# Replacement Steps in a Nanobody Interface Against an Mrr-Domain Protein

The target is a restriction endonuclease type IV Mrr domain-containing protein from Cyanobacteriota, possibly shown here as a single domain. The binder is a nanobody of 118 residues.

Target sequence: MVPRFLQKAAKNIVKEAIKEIQKTLLDTFKDIILGQGTLDRKELGQLVGQIDKMTGEEFEEFLSICFKRLGYVVKTTPKSNDFGADLILINQGNKTVVQAKRYKKTVGSAAVQEVVGAIKYYGANNAIVITNSKFTSSAYALARPNGVELWDREKLIDLILRAKTMNQQ

Starting binder sequence: QVQLQESGGGLVQAGGSLRLSCAGSGRTDSILSMAWFRQAPGKEREFVSSINLVTNKTVYRDSVKGRFTIARDNAANAVYLQMNSLKPEDTAVYYCAAYDYRDKKLYWGQGTQVTVSS

Predicted starting complex, target first:
């Protein structure tokens, strides 16, 4: 069915064009991960800046897809009262809490404090804070003694590449 | 709100070439696809081509495949339509369009006239 906005715009719109025009950013990245073909690091580096345009909820869903492709069982937390975690990852008996921060700015120690609370609340073995940006020195200083991994943009690129590779194998 | 400015229209002889450009300004963060449409006198507006700005995937109406090429112009933050082997039936006002997936609205430029003479 042709969407209403395109019905008014023109006639004889190619069905493929309708599908492509109405995609969200999340839809586009899902197609990259789940589709056929290859994606090298240079190509992905040029695309990853577009993640800055996702909503927080879109970013969380995208991360969930990536982790599922890597073999994790992924659970989302409630939007309100999430106790410092956006995702819970389960793999081979290990539970990891994840805090996702889609910011244009650097991520500070507050995000680390949040995920530390989540470790205890959810009974997790591991904790990760993930951003499409970078972390402050104070975030690293707090993360180290608390066993929190900090995944910046480069590690996010690594995650996406690993998820894509698993789909091809 | 996105604003679109077309350029590059004009008069060309059949068999000739022309390049249209469309520059977007304003709020572009939820614009992932841009497209060209055209409207000939007495006819309804029709789809010509589209491009996904993240993947560079393109779509063309059948009648322009092999003759027209849509692409990003990264240096100008713009999209262009290269039109080769032009025919009189390509004569139309060409409109650039951008779809904002968050408000679900299609935004239009003012149009640029392309006239292909015999």
């Amino acid at each position: 069915m042709v969407p209403r906005f395109l019905q008014k715009a023109a006639k004889n719109i190619v069905k493929e064009a309708i599908k492509e025009i109405q995609k969200t950013l999340l839809d586009t990245f899902k197609d990259i991960i789940l589709g056929q073909g290859t994606l090298d690091r240079k190509e992905l580096g040029q695309l990853v800046g577009q993640i800055d345009k996702m909503t927080g909820e879109e970013f969380e869903e995208f991360l969930s897809i990536c982790f599922k492709r890597l073999g994790y069982v992924v659970k989302t937390t409630p939007k309100s009262n999430d106790f410092g975690a956006d995702l819970i990852l389960i793999n081979q008996g290990n539970k990891t809490v994840v805090q996702a921060k889609r910011y244009k700015k650097t991520v500070g120690s507050a995000a680390v404090q949040e995920v530390v609370g989540a470790i205890k609340y959810y009974g997790a073995n591991n904790a990760i804070v993930i951003t499409n940006s970078k972390f402050t020195s104070s975030a690293y200083a707090l993360a180290r003694p608390n066993g929190v991994e900090l995944w910046d943009r480069e590690k996010l690129i690594d995650l996406i590449l690993r998820a894509k590779t698993m789909n091809q194998q | 709100q996105v604003q679109l400015q077309e350029s590059g229209g004009g008069l060309v002889q059949a068999g000739g070439s022309l390049r249209l450009s469309c520059a977007g300004s304003g709020r572009t963060d939820s614009i992932l696809s841009m497209a060209w449409f055209r409207q000939a006198p007495g006819k309804e507006r029709e789809f010509v081509s589209s491009i996904n700005l993240v993947t560079n995937k393109t779509v063309y109406r059948d009648s322009v495949k092999g003759r027209f090429t849509i692409a990003r112009d990264n240096a100008a933050n713009a999209v262009y339509l290269q039109m080769n082997s032009l025919k009189p039936e390509d004569t139309a006002v060409y409109y650039c369009a951008a779809y904002d997936y968050r408000d679900k609205k299609l935004y239009w430029g003012q149009g640029t006239q392309v006239t292909v003479s015999s």

Residues in both chains are numbered sequentially along the sequences shown, so the nanobody numbers follow no antibody scheme.

The site on the target is largely helical. Its helices present a hydrophobic group that includes Phe5, Leu6, Ile13, Ala17, Ile18, Ile21, Leu25, Ile32 and Leu47, with Glu20 and Glu58 supplying negative charge. Loop residues, among them Lys23 and Thr24, lie alongside. The binder meets this surface with its three CDR loops and a few framework residues.

All structures here are computer models, and each binding effect is a prediction obtained by scoring those modelled interfaces; nothing is measured, and whether any of these designs truly binds is unknown. Each step is compared with the working design, which at first is the starting binder.

## 1. L32D

Leu32 lies in CDR1 and packs against target residues Thr24 and Leu25. The replacement puts an acidic side chain in its place.

The predicted binding outlook for L32D is clearly negative, by a large margin, and the working design keeps Leu32. The model gives no reliable placement for Asp32, so its contacts cannot be described. A likely reason is that a charged group is a poor partner for the hydrophobic Leu25.

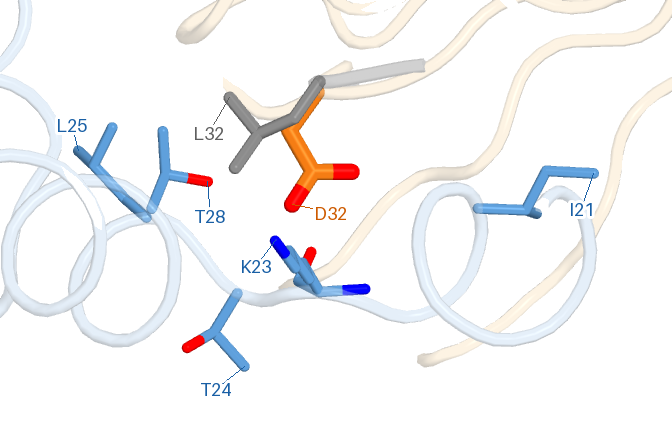
Close-up of L32D laid onto the earlier design's pose, with the old side chain in gray, the new one in orange and target residues, including Thr24 and Leu25, in blue. These views use one predicted model apiece and draw its polar contacts as dashes; the discussion ignores those that don't recur across predictions.

## 2. S33Y/Y99W/R102H

Ser33, in CDR1, hydrogen-bonds to the backbone of target Glu20 and packs on Ile21. Tyr99, in CDR3, packs on Ile21 and Gln22. Arg102, also in CDR3, hydrogen-bonds to the backbone of Lys53 and forms a salt bridge with Glu58. All three change together.

What follows for predicted binding is a large impairment, and the working design stands. None of the three new side chains has a trustworthy pose. The loss of arginine's full positive charge opposite Glu58 may contribute, but the step cannot separate the three effects.

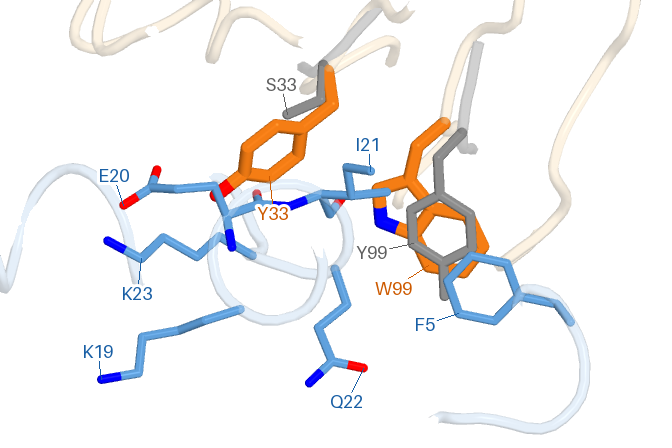
Close-up of Y99W and S33Y laid onto the earlier design's pose, with target residues including Glu20, Ile21 and Gln22.

## 3. S50K/V59A/Y99N

Two CDR2 residues change here along with Tyr99. Ser50 packs on target Ile21, and Val59 packs on Ala17 and Glu20. Tyr99 again contributes its packing on Ile21 and Gln22.

Applied to this binder, the triple replacement is predicted to be strongly detrimental to binding the target, so it is not carried forward. The new contacts are not resolved with any confidence. Lysine at position 50 would bring charge towards hydrophobic Ile21, which may hurt, though the blame cannot be assigned from this step alone.

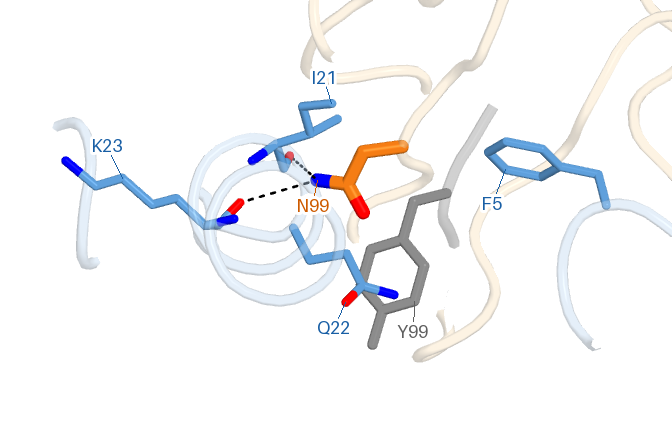
Close-up of Y99N, with target residues including Phe5, Ile21 and Gln22.

## 4. Y99N

The CDR3 replacement from the previous step now stands alone. Tyr99 still packs on target residues Ile21 and Gln22.

Toward the target, the Y99N variant is predicted to be much the weaker binder, and Tyr99 stays. The model does not place Asn99 dependably. The likely cause is the exchange of a large aromatic side chain for a small polar one beside Ile21. As a single change, it could also account for much of the loss in step 3.

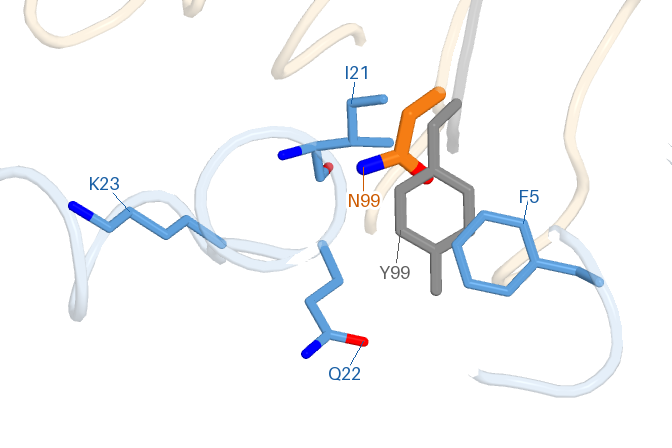
Close-up of Y99N laid onto the earlier design's pose, with target residues including Ile21 and Gln22.

## 5. D29G/L32Y/R102T

Asp29, in CDR1, makes only marginal contact with target Lys53. Leu32 packs on Thr24 and Leu25, while Arg102 holds its hydrogen bond to the Lys53 backbone and its salt bridge with Glu58.

The predicted outlook is strongly negative, and the working design is unchanged. No firm pose emerges for the new residues. Threonine carries no charge to pair with Glu58, a plausible part of the loss, but the three replacements remain entangled.

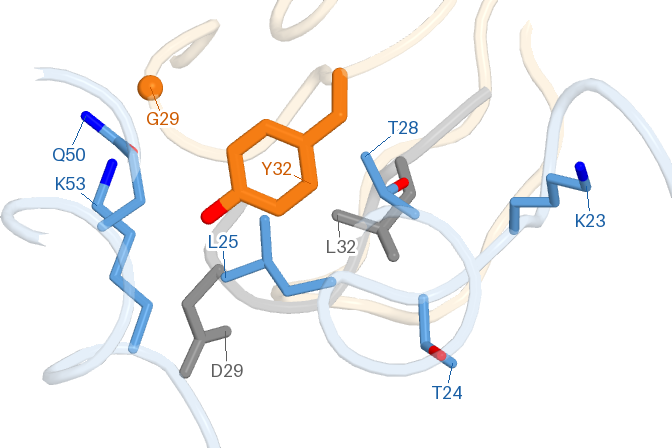
Close-up of L32Y and D29G, with target residues including Thr24, Leu25 and Lys53.

## 6. Y101S

Tyr101, in CDR3, packs on target residues Thr24 and Leu25. Serine keeps a hydroxyl group but removes the aromatic ring.

What follows for binding, by prediction, is a plain impairment, and Tyr101 is retained. The contacts of Ser101 are left uncertain by the model. The small side chain probably offers too little surface to replace the tyrosine's packing.

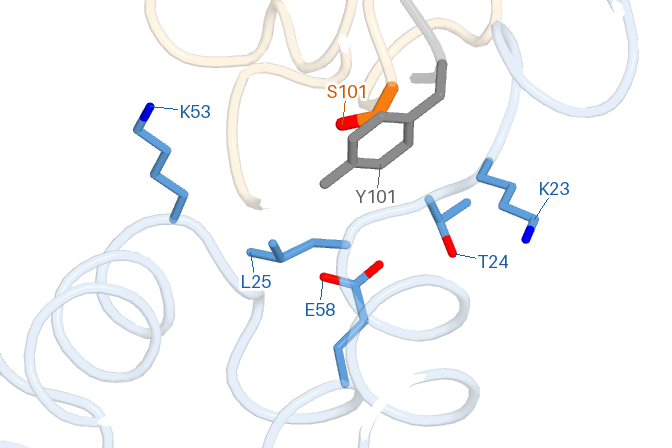
Close-up of Y101S, with target residues including Thr24 and Leu25.

## 7. Y101T

The same tyrosine, with the same packing on target Thr24 and Leu25, is now replaced by threonine, which is slightly larger than serine.

Y101T is predicted to be strongly detrimental to binding the target, and the working design again stays as it is. Thr101 has no dependable pose. As with serine, loss of the aromatic bulk is the likely reason; why threonine ranks so low is not something the contacts reveal.

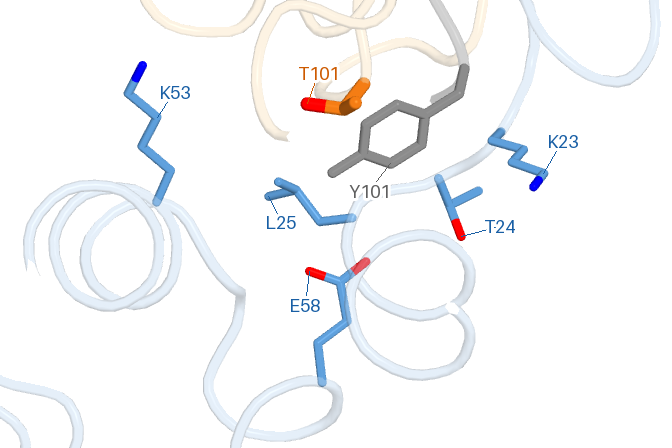
Close-up of Y101T, with target residues including Thr24 and Leu25.

## 8. L32F

Leu32, the CDR1 residue packed on target Thr24 and Leu25, gives way to phenylalanine. The position stays hydrophobic but gains an aromatic ring.

The L32F variant, built from the working design, is predicted to be the weaker binder, so leucine remains. The model does not settle where Phe32 goes. Since hydrophobic character is kept, the larger size of the ring is the more likely difficulty.

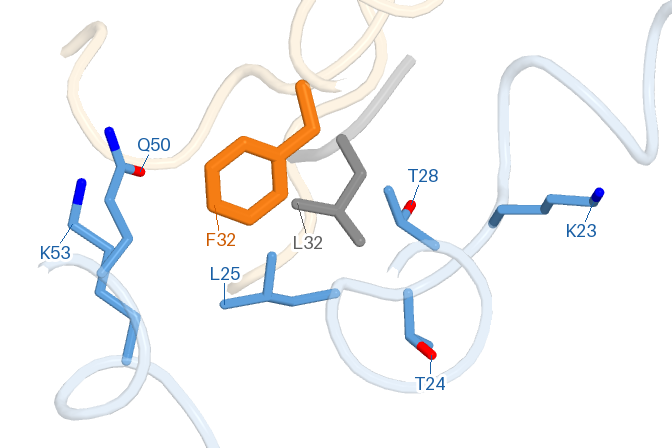
Close-up of L32F, with target residues including Thr24 and Leu25.

## 9. S33L/V54K/Y101V

Ser33 supplies a hydrogen bond to the target's Glu20 backbone and packing on Ile21. Val54, in CDR2, packs on Thr28 and Gln50, and Tyr101 packs on Thr24 and Leu25.

The predicted binding outlook is strongly negative, and none of the three is adopted. Their new contacts cannot be read with confidence. Leucine cannot make the side-chain hydrogen bond that serine does, which may matter, but the individual contributions stay unknown.

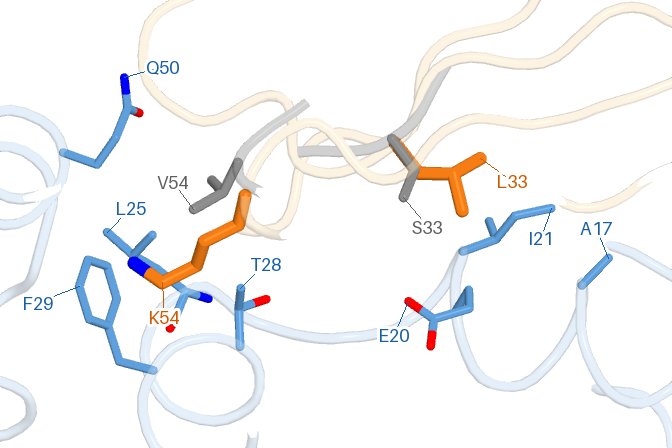
Close-up of V54K and S33L laid onto the earlier design's pose, with target residues including Glu20, Ile21, Thr28 and Gln50.

## 10. N52Y/V54S/Y99N

Asn52, in CDR2, has only slight contact with target Glu20 and Thr28. Val54 packs on Thr28 and Gln50, and Tyr99 on Ile21 and Gln22.

The binder is changed at three positions, and what follows is a large predicted impairment; the working design persists. No new side chain is placed reliably. Y99N already carries a large predicted penalty by itself, so this step says little about Tyr52 or Ser54.

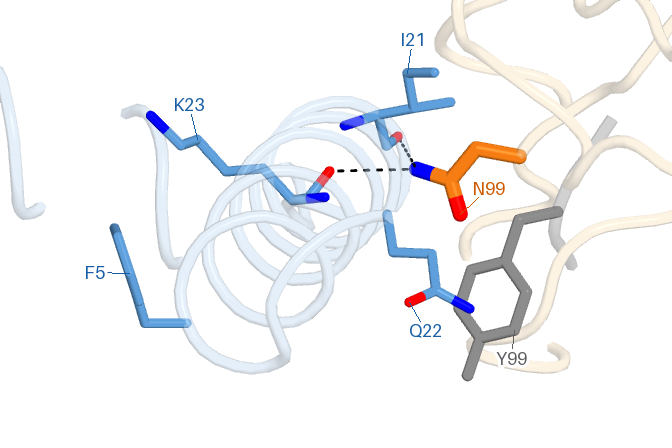
Close-up of Y99N, with target residues including Ile21 and Gln22.

## 11. V54L

Val54 packs on target residues Thr28 and Gln50. Leucine at this CDR2 position is also aliphatic, but larger.

Applied to this binder, V54L is predicted to be beneficial for binding the target, and it becomes part of the working design. Leu54 packs on Thr28 and Leu47, and framework residue Phe37 gains packing on Ile13. The added hydrophobic bulk meeting Leu47 is a reasonable explanation.

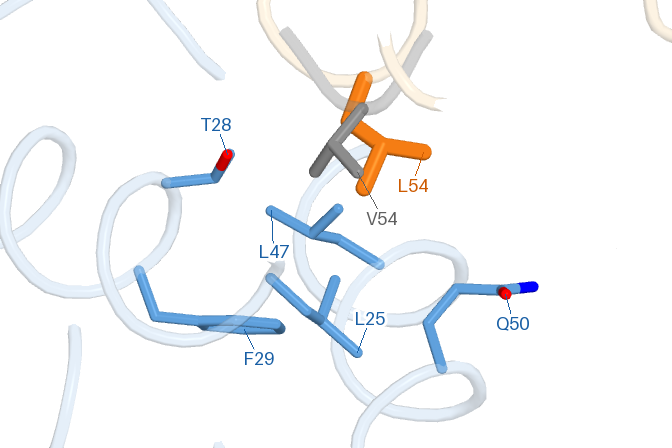
Close-up of V54L, with target residues including Thr28, Leu47 and Gln50.

## 12. K57Y/V59K/R102W

In the working design, CDR2 residue Lys57 packs on target Glu20 and forms salt bridges with Glu16 and Glu20. Val59 packs on Glu16, Ala17 and Glu20. Arg102 keeps its links to the Lys53 backbone and Glu58.

Toward the target, this variant is predicted to be far weaker, and the working design holds. The poses of the new residues are unreliable. Two positive charges that pair with target glutamates disappear at positions 57 and 102, which probably costs binding, although the shares are not separable.

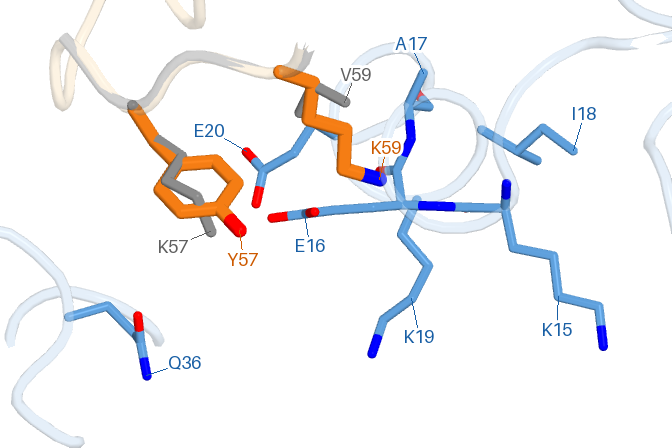
Close-up of V59K and K57Y laid onto the earlier design's pose, with target residues including Glu16, Ala17 and Glu20.

## 13. Y99S

Tyr99 now packs on target Phe5, Ile21 and Gln22. Serine is the single replacement.

The predicted binding outlook is strongly negative, and Tyr99 stays. Here the model does show a pose, and it is shifted. Ser99 hydrogen-bonds to the backbone of Ile21 and packs on Gln22, while Ser33 loses its hydrogen bond to the Glu20 backbone. Phe37 exchanges packing on Ala10 and Ile13 for Ile18 and Ile21, and Ala35 gains packing on Ile21. The new hydrogen bond apparently does not make up for the missing aromatic bulk.

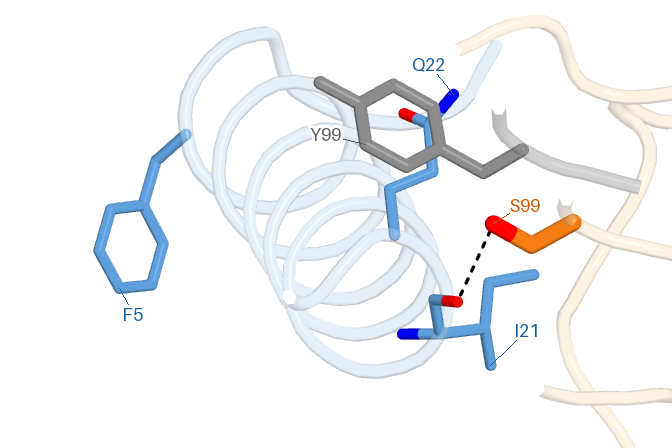
Close-up of Y99S, with target residues Phe5, Ile21 and Gln22.

## 14. T55Q/K57R/Y99L

Thr55, in CDR2, has marginal contact with target Thr28. Lys57 provides salt bridges to Glu16 and Glu20, and Tyr99 packs on Phe5, Ile21 and Gln22.

What follows for predicted binding is a large impairment, and the working design is kept. The model gives no secure contacts for the replacements. Because K57R preserves positive charge, the loss of the tyrosine ring is a likelier contributor, though this remains unproven within the combination.

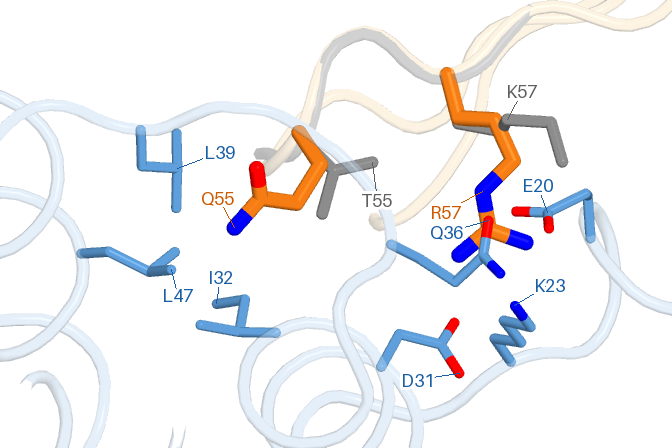
Close-up of K57R and T55Q laid onto the earlier design's pose, with target residues including Glu20, Asp31 and Ile32.

## 15. L106I

Leu106, in CDR3, packs on target Phe5. Isoleucine has the same composition and similar hydrophobicity, but a different shape.

L106I is predicted to be strongly detrimental to binding the target, so Leu106 remains. Ile106 lacks a dependable pose. Side-chain shape is the obvious difference, but the contacts do not explain so large an effect.

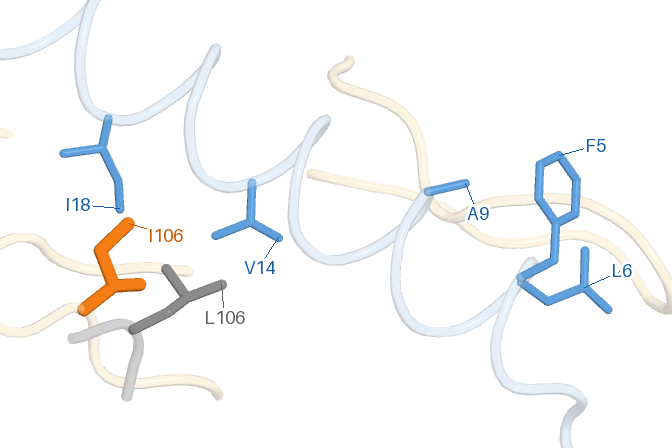
Close-up of L106I, with target residues including Phe5, Leu6 and Ile18.

## 16. S30N/K57R/L106W

Ser30, in CDR1, has no stable contact with the target. Lys57 packs on Glu20 and pairs with Glu16 and Glu20, while Leu106 packs on Phe5.

Toward the target, the triple variant is predicted to be the stronger binder, and all three replacements enter the working design. Asn30 still has no stable contact. Arg57 packs on Glu20 and forms salt bridges with Glu20 and Asp31, though it lies near the like-charged Lys23. Trp106 packs on Ile18, Ile21 and Gln22. Ser33 loses its hydrogen bond to the Glu20 backbone, and Phe37 its packing on Ala10 and Ile13. The large aromatic Trp106 may offset these losses, but the gain belongs to the combination.

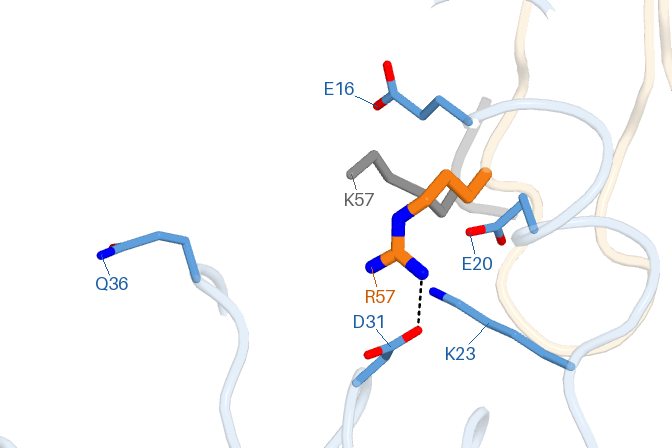
Close-up of K57R, with target residues including Glu20, Lys23 and Asp31.

## 17. L54I/R57K/W106L

Leu54 now packs on target Thr28, Leu47 and Gln50. Arg57 and Trp106 have the contacts just described, and both return to their earlier residues while Leu54 becomes isoleucine.

The predicted outlook is negative, and the working design retains Leu54, Arg57 and Trp106. Ile54 reaches the same three residues as Leu54. Lys57 keeps Glu20 but not Asp31, and Leu106 has only slight contact with Ile21. Ser33 gains a hydrogen bond to the Ile21 backbone, Asn52 one to Thr28, and Tyr99 packing on Ile21; Leu32 loses Thr24. The smaller side chain at 106 plausibly costs packing, but no single replacement is isolated.

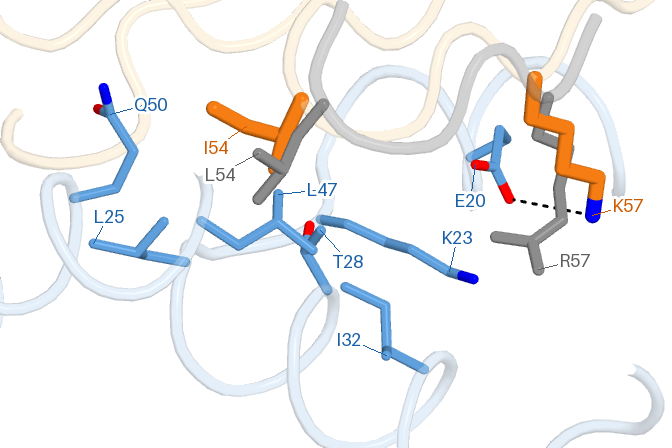
Close-up of L54I and R57K, with target residues including Glu20, Thr28, Leu47 and Gln50.

## 18. L32I

Leu32 packs on target Thr24 and Leu25. Isoleucine keeps the aliphatic character in a different shape.

The binder is changed by L32I, and the predicted consequence is an enhancement; Ile32 joins the working design. It packs on Leu25, without the listed Thr24 contact. Fewer contacts do not explain a gain, so the benefit may lie in a better fit that they do not capture.

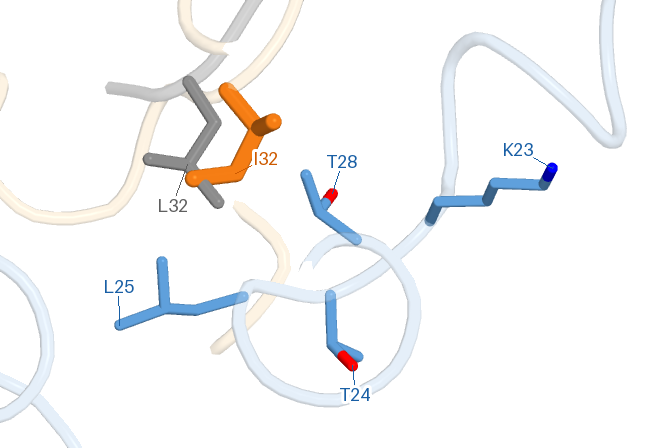
Close-up of L32I, with target residues including Thr24 and Leu25.

## The final design

The best design overall is the one reached at step 18. It carries S30N, L32I, V54L, K57R and L106W, and is predicted to bind far better than the starting binder.

Final binder sequence: QVQLQESGGGLVQAGGSLRLSCAGSGRTDNIISMAWFRQAPGKEREFVSSINLLTNRTVYRDSVKGRFTIARDNAANAVYLQMNSLKPEDTAVYYCAAYDYRDKKWYWGQGTQVTVSS

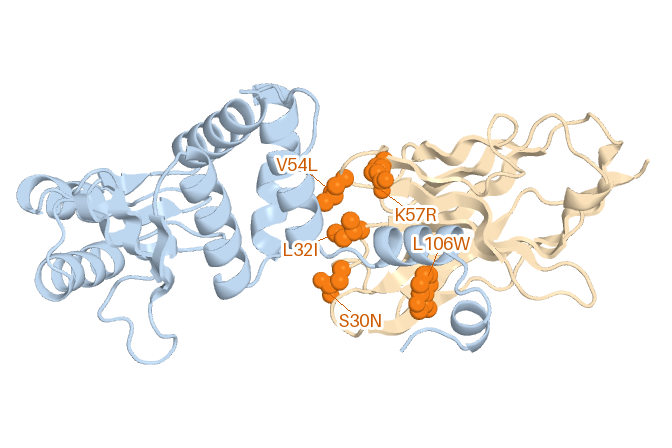
The whole final complex, with the target in pale blue, the binder in pale orange and the side chains that differ from the start as orange spheres.

## What this target wants from a binder

The predictions favor hydrophobic side chains of the right size against the target's helices. At position 32, beside Leu25, a compact aliphatic residue suits best: isoleucine ranks above leucine, while aspartate and phenylalanine both lose as single changes. At position 54, leucine improves on valine near Thr28 and Leu47; isoleucine appears only in a losing combination and remains unsettled.

CDR3 needs aromatic bulk. Tyr99 should stay, since asparagine and serine each cause a large predicted loss alone, and so should Tyr101, where serine and threonine both fail. At position 106, isoleucine is a poor substitute for leucine. Tryptophan looks promising against Ile18 and Ile21, but its benefit is seen only alongside other changes.

Positive charge belongs opposite the target's acidic residues. Position 57 faces Glu20, and either lysine or arginine can pair with it; which is better is unresolved. Arg102 joins Glu58 and the Lys53 backbone, and every combination that removes it loses, though it is never tested alone. Small residues at 33, 50 and 59 also merit caution, because replacements there appear only in losing groups.

What to avoid, then, is acidic charge at 32, small polar residues at 99 or 101, and the assumption that similar hydrophobic residues are interchangeable.